Substitutions in a minibinder against a DUF1311 domain-containing protein

The target is a DUF1311 domain-containing protein from Pseudomonadota, possibly one domain of a longer chain. Its site is a helical surface where charged and polar side chains alternate with small hydrophobic patches.

Target sequence: MRFQTFFILAIGFAGVTQPVLAQDCSSLDQAGMNQCAGESYAKADSELNAQYRELRQRLSGDKEGLGRLTTAQRNWIAFRDAECDFATAGVAGGSIFPTVQANCLETITRSRIDDFNTYLTCEEGDLSCPVPPAG

Starting design, a 92-residue minibinder: DEEDIEVSEEMVEMPEDFYNQMMEMLRKNPNAKEQLSIVIAEMLAFIEMMLEIAEEEEEDDDDDDDEDEIEDLYIMLLQLQTQLKWLQSQAQ

The predicted pose of the binder on its target:
């Protein structure tokens, strides 16, 4: 299979760092608002994925716990995507749709970040915690 | 052949810089939208193939440790798929 060809074209200059300056998304033109909302969603998605990997690491060797986490996360992704499709249907095809869609995706993703943070910061001895402490 | 689903975590964790570079290119050069749309469509087709392979591997109970890594990859591919579909809507 030719996996390397596609990824080299897509990722070739990922090493260039550009600082993100704080911008008020609402003061930008429509293309700028779309980009600002998309960046915020991508950042939330990256934060969630890092938390998910930490949860999996803490559950290392707990096959049933890993299965429960994976099932929950798979269903959550399906819910987030479907909910945002439903919630934004009224603006589908309009110029504001990408901003509204990205805002919806981010909002639901940040709620999941809060859930995962709760699991990752349980006090020692909390029997209701679904994962062991960091060690 | 069993190495077909070997995907590095760096590849699944589409860098934020890639997303920002694609959006900047779309803003600066509207004529790049068609080329970017083709690349995104190829990446989406690849992800769908990987998701199908990962689903078939989940039904194999003989290799539990590899199944856990396949499940993690599946979750990451679903997340990446959502991001690429959103980017595709920008390339129109």
């Amino acid at each position: 299979m030719r996996f390397q060809t596609f990824f080299i074209l897509a990722i070739g200059f990922a090493g260039v760092t550009q600082p993100v300056l704080a911008q008020d998304c609402s003061s930008l033109d429509q293309a700028g608002m779309n980009q600002c909302a998309g960046e915020s969603y991508a950042k939330a998605d990256s934060e969630l994925n890092a938390q998910y990997r930490e949860l999996r690491q803490r559950l290392s060797g707990d096959k049933e716990g890993l299965g429960r986490l994976t099932t929950a996360q798979r269903n959550w992704i399906a819910f987030r995507d479907a909910e945002c499709d439903f919630a934004t249907a009224g603006v589908a095809g309009g110029s504001i749709f990408p901003t509204v869609q990205a805002n919806c995706l981010e909002t639901i993703t940040r709620s999941r970040i809060d859930d995962f943070n709760t699991y990752l910061t349980c006090e020692e001895g909390d029997l209701s915690c679904p994962v062991p402490p960091a060690g | 052949d069993e190495e077909d689903i070997e995907v590095s975590e760096e590849m699944v964790e589409m860098p934020e810089d890639f997303y920002n570079q694609m959006m900047e290119m779309l803003r600066k050069n509207p004529n790049a939208k068609e080329q970017l749309s083709i690349v995104i469509a190829e990446m989406l087709a690849f992800i769908e193939m990987m998701l199908e392979i990962a689903e078939e591997e989940e039904e194999d109970d003989d290799d539990d440790d590899d199944e856990d890594e396949i499940e993690d990859l599946y979750i990451m591919l679903l997340q990446l798929q959502t991001q690429l579909k959103w980017l595709q809507s920008q390339a129109q």

Binder helix 3 makes most of the starting contacts, with others from helices 1 and 2. All structures and binding verdicts here are computed predictions, untested by experiment. Each variant is made from and compared with the baseline, the best design so far, and substitutions are always in the binder.

1. Gln83Arg changes a helix 3 glutamine that rests on target Tyr41 and hydrogen-bonds to target Asp45. In the prediction, the change seems to help. Arginine keeps the Tyr41 contact, forms a salt bridge with Asp45, and hydrogen-bonds to target Ser46 and the Ala42 backbone as the pose shifts. A longer, positive side chain probably suits this acidic spot. The variant becomes the baseline.

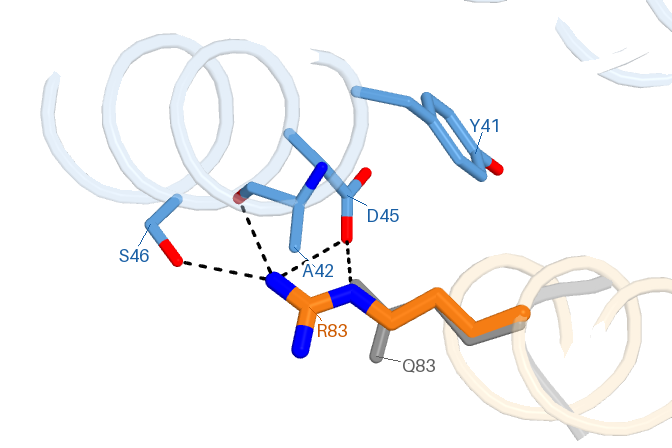
Gln83Arg with target Tyr41, Ala42, Asp45 and Ser46, showing the old side chain in gray, the new one in orange and target residues in blue. Only one of the repeated predictions is pictured each time, with dashes for its possible hydrogen bonds; the text counts only contacts that most of the models share.

2. Leu78Ile alters a helix 3 leucine lying against target Ile77. It is flagged for a possible loss of predicted affinity. Isoleucine touches both Ile77 and target Arg74, but binder Gln79 loses its hydrogen bond to target Arg80. Branching close to the backbone may disturb that neighbor. Leu78 stays.

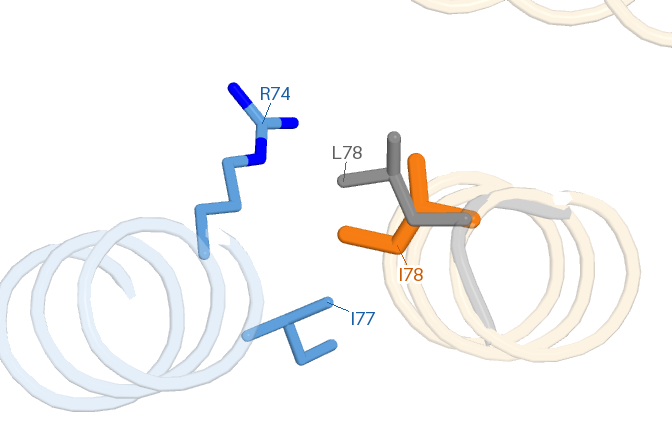
Leu78Ile with target Arg74 and Ile77.

3. Tyr19Glu replaces a helix 1 ring that contacts target Ala42. The model says the interface is about as good as before. Glutamate only grazes Ala42, and in the shifted pose binder Met23 loses some packing while binder Asp64 and Glu67 pair with target Lys63. These changes may cancel, and the baseline stands.

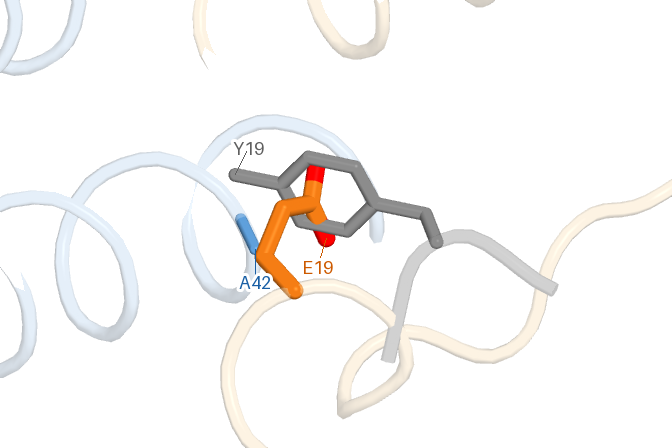
Tyr19Glu with target Ala42, the old binder overlaid on the new pose.

4. Val12Leu enlarges a helix 1 residue that just brushes target Arg53. The computed verdict is inconsequential. The pose moves and leucine finds no lasting partner, suggesting that this position is peripheral. Val12 stays.

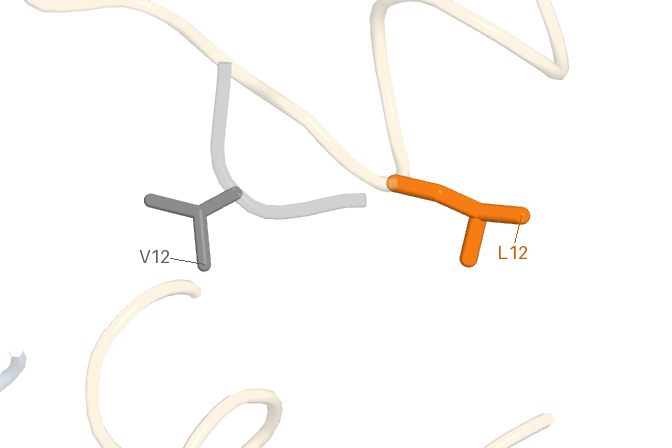
Val12Leu, the old binder overlaid on the new pose, with no target residue near enough to draw.

5. Glu71Arg reverses the charge of a helix 3 residue lying on target Thr70. The change seems to do nothing for predicted binding. Arginine keeps that contact, and binder Asp64 gains a salt bridge to target Lys63. Touching the neutral threonine apparently works with either charge. Glu71 stays.

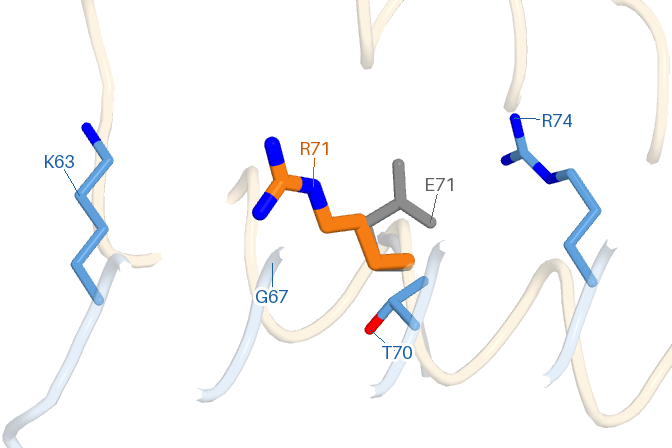
Glu71Arg with target Lys63, Gly67, Thr70 and Arg74.

6. Glu71Ser puts a small, neutral residue at the same contact with target Thr70. It is flagged as possibly neutral for predicted affinity. Serine still reaches Thr70, while binder Glu55 pairs with target Arg74 and binder Gln90 leaves target Pro98. Position 71 appears tolerant of size as well as charge. The baseline is unchanged.

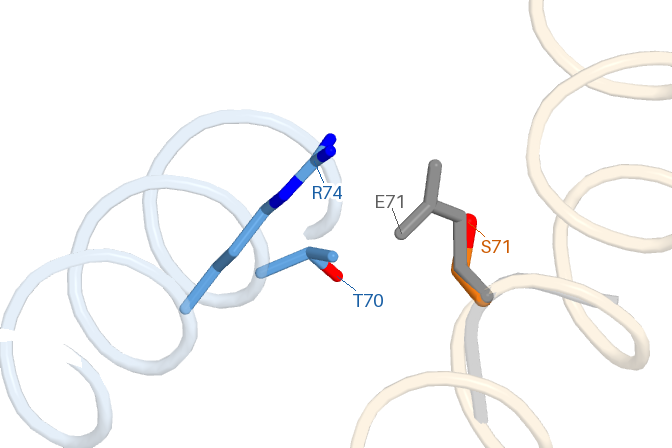
Glu71Ser with target Thr70 and Arg74.

7. Gln90Met replaces a glutamine near the end of helix 3 that hydrogen-bonds to target Asn34 and touches target Pro98. The model says this greatly strengthens the interface. Methionine gives up the hydrogen bond but nestles against target Asn34, Gln35 and Pro98. Binder Ser89 also meets target Phe97, and binder Asp64 pairs with target Lys63. Flexible nonpolar packing is probably worth more here than a hydrogen bond that water could supply. Met90 joins Arg83 in the baseline.

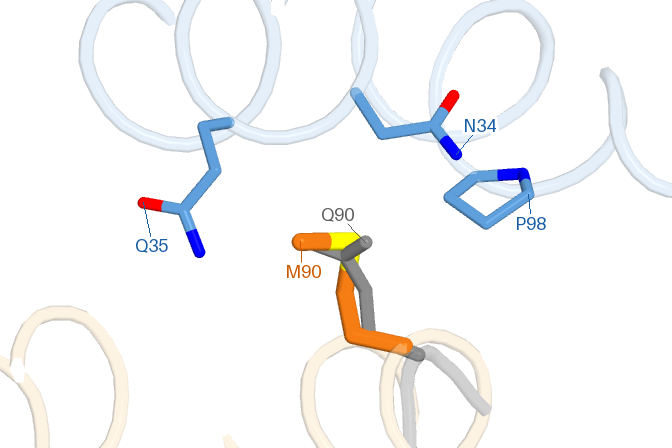
Gln90Met with target Asn34, Gln35 and Pro98.

8. Ile47Val/Gln79Asn shortens two residues. Ile47 in helix 2 has no stable target contact, whereas Gln79 in helix 3 hydrogen-bonds to target Asp45, Asn49 and Arg80 and leans on target Ile77. The computed verdict is detrimental. The pose shifts, Val47 remains without a partner, and Asn79 holds only Asp45 and Arg80. Lost reach at position 79 is a plausible cause, though this pair cannot separate the two effects. Neither is kept.

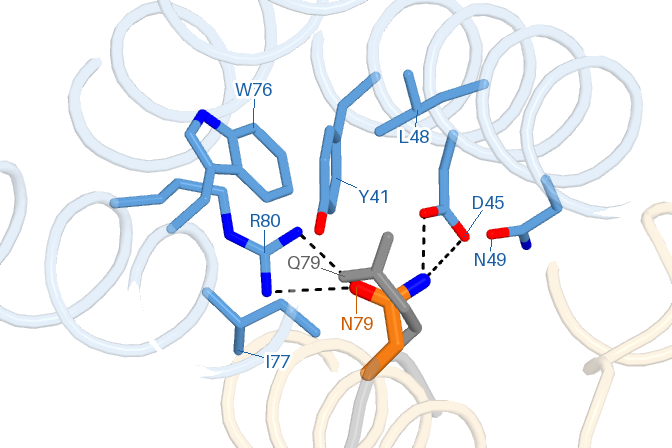
Gln79Asn with nearby target residues, including Asp45, Asn49, Ile77 and Arg80.

9. Gln79Asn alone shortens the glutamine linking target Asp45, Asn49 and Arg80. The change seems to hurt predicted binding. Asparagine bonds to Asn49 and Arg80 but misses Asp45 and no longer rests on target Ile77. With one methylene fewer, the amide apparently cannot span all three partners. Gln79 stays.

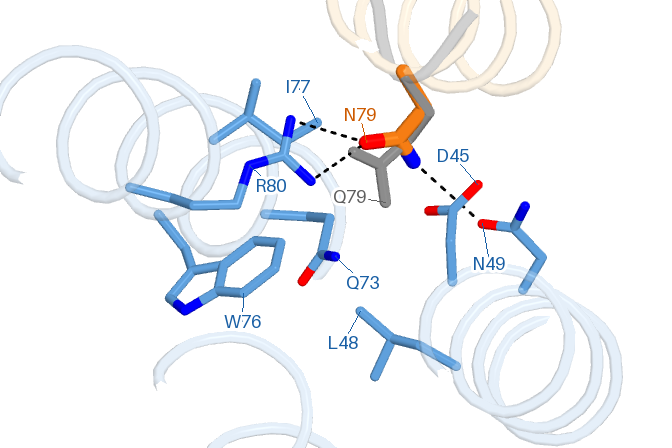
Gln79Asn among target residues including Asp45, Asn49, Gln73, Ile77 and Arg80.

10. Tyr19Phe removes the hydroxyl from a residue that, in this baseline, hydrogen-bonds to the backbone of target Gly38 and touches target Ala42. The flag is for little or no change in predicted affinity. The ring stays on Ala42 without the bond, and in the shifted pose binder Arg83 bonds to target Ala42 and Ser46. The hydroxyl looks dispensable, but the baseline keeps it.

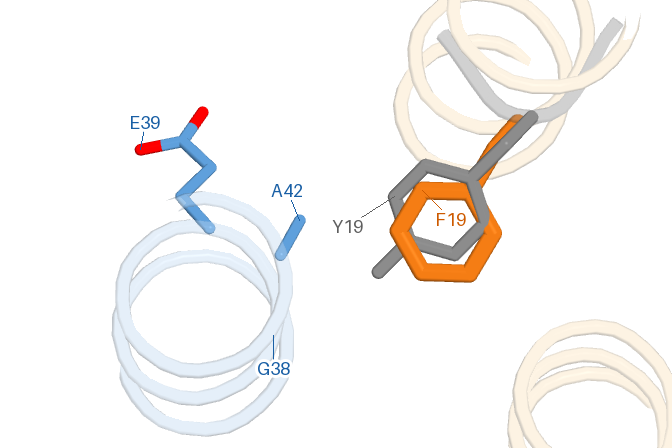
Tyr19Phe with target Gly38, Glu39 and Ala42.

11. Arg83Gln reverts the arginine that lies along target Tyr41 and Ala42 and pairs with target Asp45. The model says this weakens the interface. Glutamine makes only a hydrogen bond to Asp45, supporting the inference that charge and length matter here. Arg83 stays.

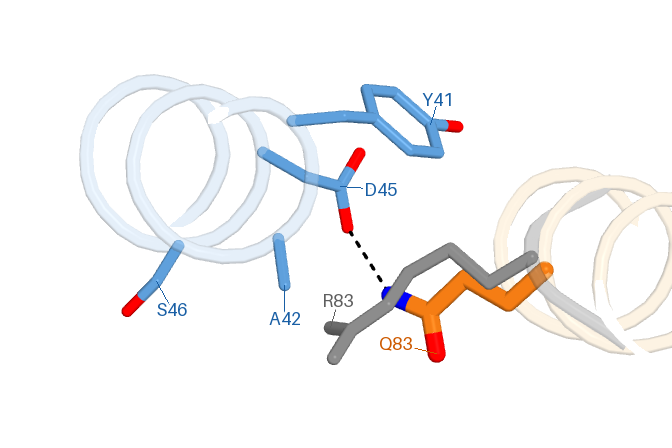
Arg83Gln with target Tyr41, Ala42, Asp45 and Ser46.

12. Ile53Val/Gln79Asn trims a helix 2 isoleucine with no lasting target contact, together with the glutamine bonded to target Asp45, Asn49 and Arg80. The computed verdict is detrimental. The pose shifts, Val53 gains no partner, and Asn79 loses target Asn49 and Ile77. Since Gln79Asn is unfavorable alone, it could account for the result. Neither is kept.

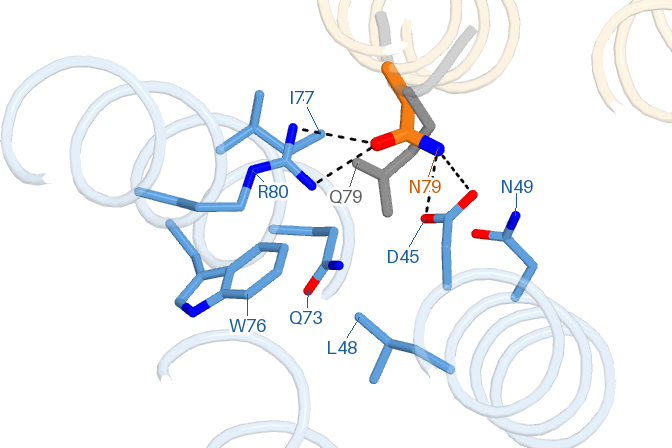
Gln79Asn beside target residues including Asp45, Asn49, Trp76, Ile77 and Arg80.

13. Ile75Glu replaces a helix 3 isoleucine surrounded by target Tyr52, Thr70, Gln73, Arg74 and Ile77. The change seems to hurt predicted binding severely. Glutamate gains a hydrogen bond to Tyr52 and a salt bridge to Arg74, while binder Asp68 and Thr82 lose bonds to target Arg56 and Arg80, respectively. The new interactions probably cannot repay the cost of stripping water from a carboxylate in this pocket. Ile75 stays.

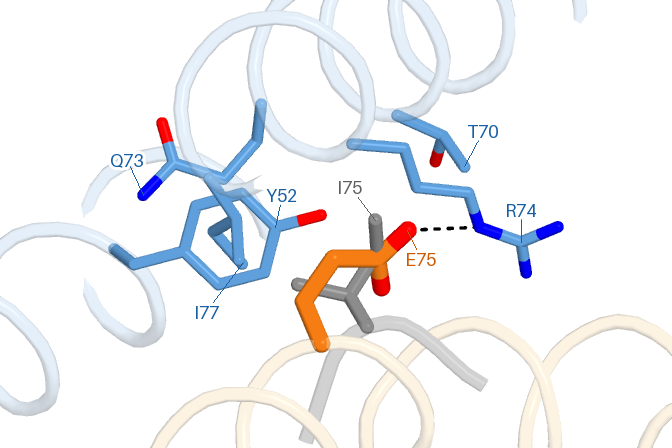
Ile75Glu with target Tyr52, Thr70, Gln73, Arg74 and Ile77.

14. Trp86Val replaces a helix 3 indole that covers target Gly38, Pro98, Gln101 and Ala102 and hydrogen-bonds to the Pro98 backbone. It is flagged for a possible drop in predicted affinity. Valine reaches only target Tyr41 and Gln101. It likely leaves this broad patch underfilled, and its side chain cannot donate a hydrogen bond. Trp86 stays.

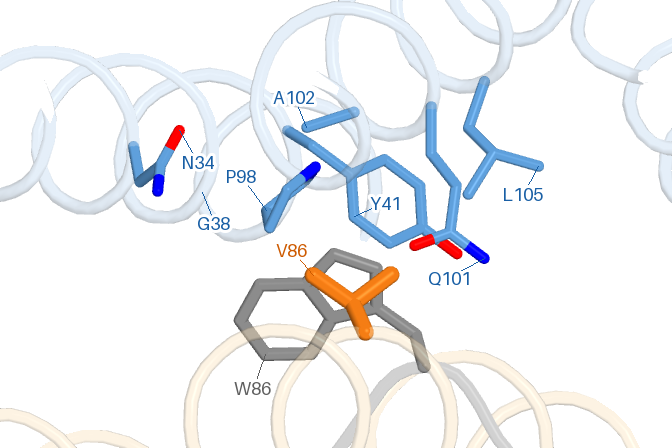
Trp86Val with target residues including Gly38, Tyr41, Pro98, Gln101 and Ala102.

15. Glu58Met swaps out a helix 2 glutamate that forms a salt bridge with target Arg74. The model says the interface holds up about equally well. Methionine only skims Arg74, so the bridge probably contributes little, as is common for surface ion pairs. The baseline stands.

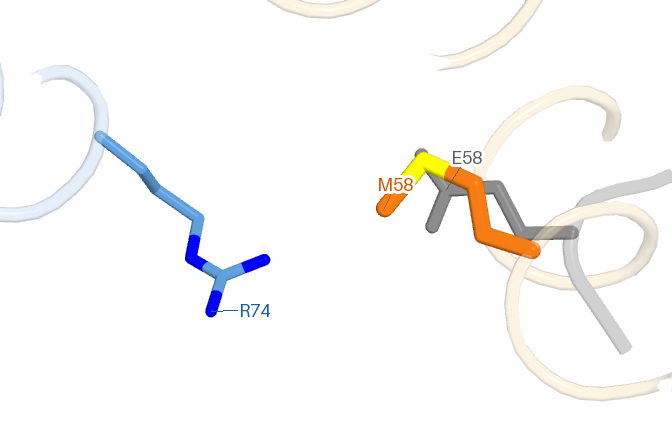
Glu58Met with target Arg74.

16. Asp65Glu/Asp72Leu changes two helix 3 aspartates. Asp65 has no regular target partner, and Asp72 lies against target Arg56. The computed verdict is beneficial. Glu65 also lacks a partner, while Leu72 spreads across target Tyr52, Arg53 and Arg56. Nonpolar packing against the ring and the arginine stems is the likelier explanation, although neither substitution is tested alone. Both enter the baseline.

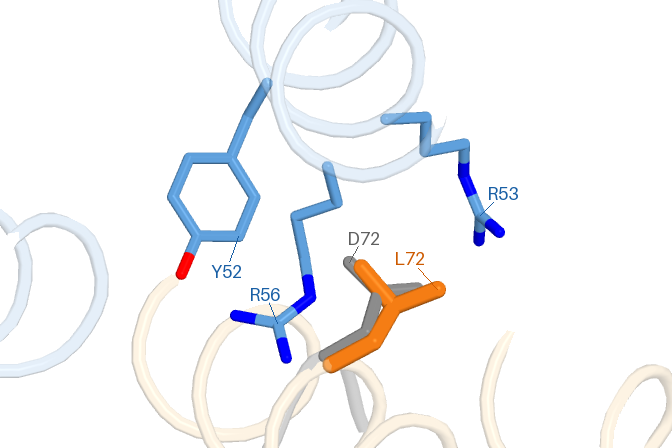
Asp72Leu with target Tyr52, Arg53 and Arg56, the old binder overlaid on the new pose.

17. Glu3Trp/Phe18Trp places tryptophans at two helix 1 positions without stable target contacts. The pair seems to hurt predicted binding. Neither tryptophan settles on the target, and a few other helix 1 contacts rearrange. The contacts do not explain the result. Neither substitution is kept.

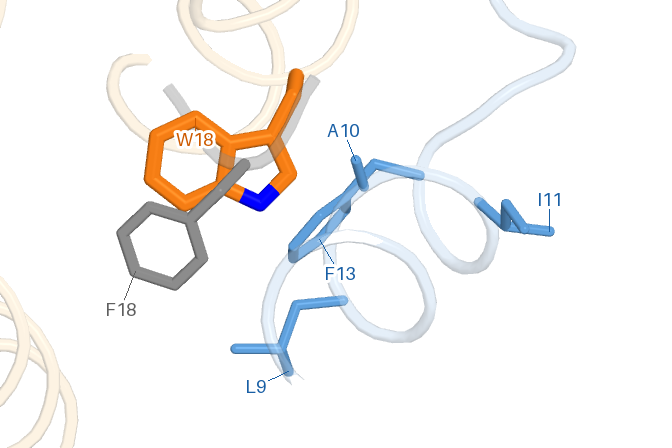
Phe18Trp with target Leu9, Ala10, Ile11 and Phe13.

18. Gln79Lys puts an amine in place of the amide bonded to target Asp45, Asn49 and Arg80. It is flagged for a large loss of predicted affinity. Lysine pairs with Asp45 and keeps Asn49 but loses Arg80, and in the shifted pose binder Met23 and Arg27 shed contacts with target Gln35. Lysine cannot accept a hydrogen bond from the arginine and probably repels it. Gln79 stays.

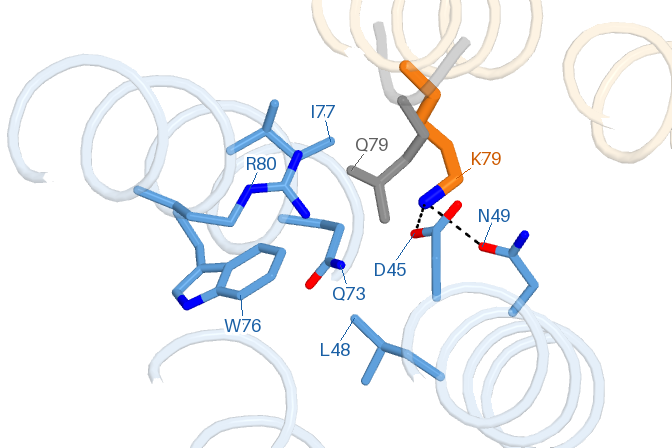
Gln79Lys with surrounding target residues, including Asp45, Asn49, Ile77 and Arg80.

The best design overall is variant 16, which carries Asp65Glu/Asp72Leu/Gln83Arg/Gln90Met. It is predicted to be far better than the start, and its interface is modelled with confidence.

Final sequence: DEEDIEVSEEMVEMPEDFYNQMMEMLRKNPNAKEQLSIVIAEMLAFIEMMLEIAEEEEEDDDDDEDEDEIELLYIMLLQLQTRLKWLQSMAQ

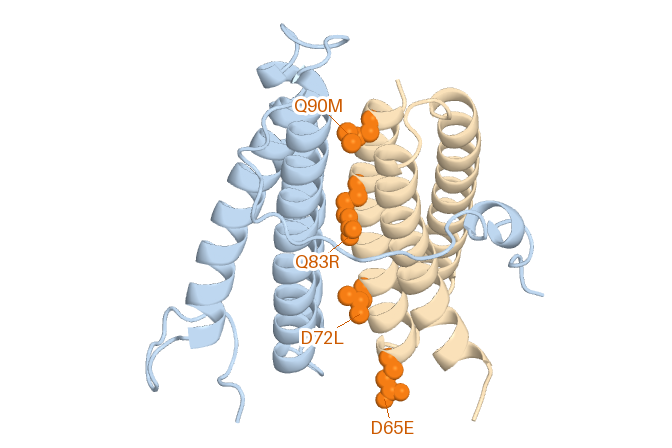
The final complex, with the target in pale blue, the binder in pale orange and side chains that differ from the start as orange spheres.

The predictions favor an interface carried by binder helix 3. They favor nonpolar side chains at binder Ile75, between target Tyr52 and Ile77, and at binder Met90, beside target Pro98, with a large aromatic at binder Trp86. Binder Leu72 probably extends this packing, though it is only seen together with Glu65. Among polar binder residues, they favor Gln79, whose full-length amide links target Asp45, Asn49 and Arg80, and a long, positive Arg83 facing target Asp45.

Binder positions 12, 19, 58 and 71 tolerate the substitutions tried. The predictions argue against a carboxylate at binder position 75, isoleucine at 78, a shorter or positive residue at 79, a small one at 86, and paired tryptophans at 3 and 18. A new salt bridge is a poor guide by itself, since those made by binder Glu75 and Lys79 accompany the largest predicted losses.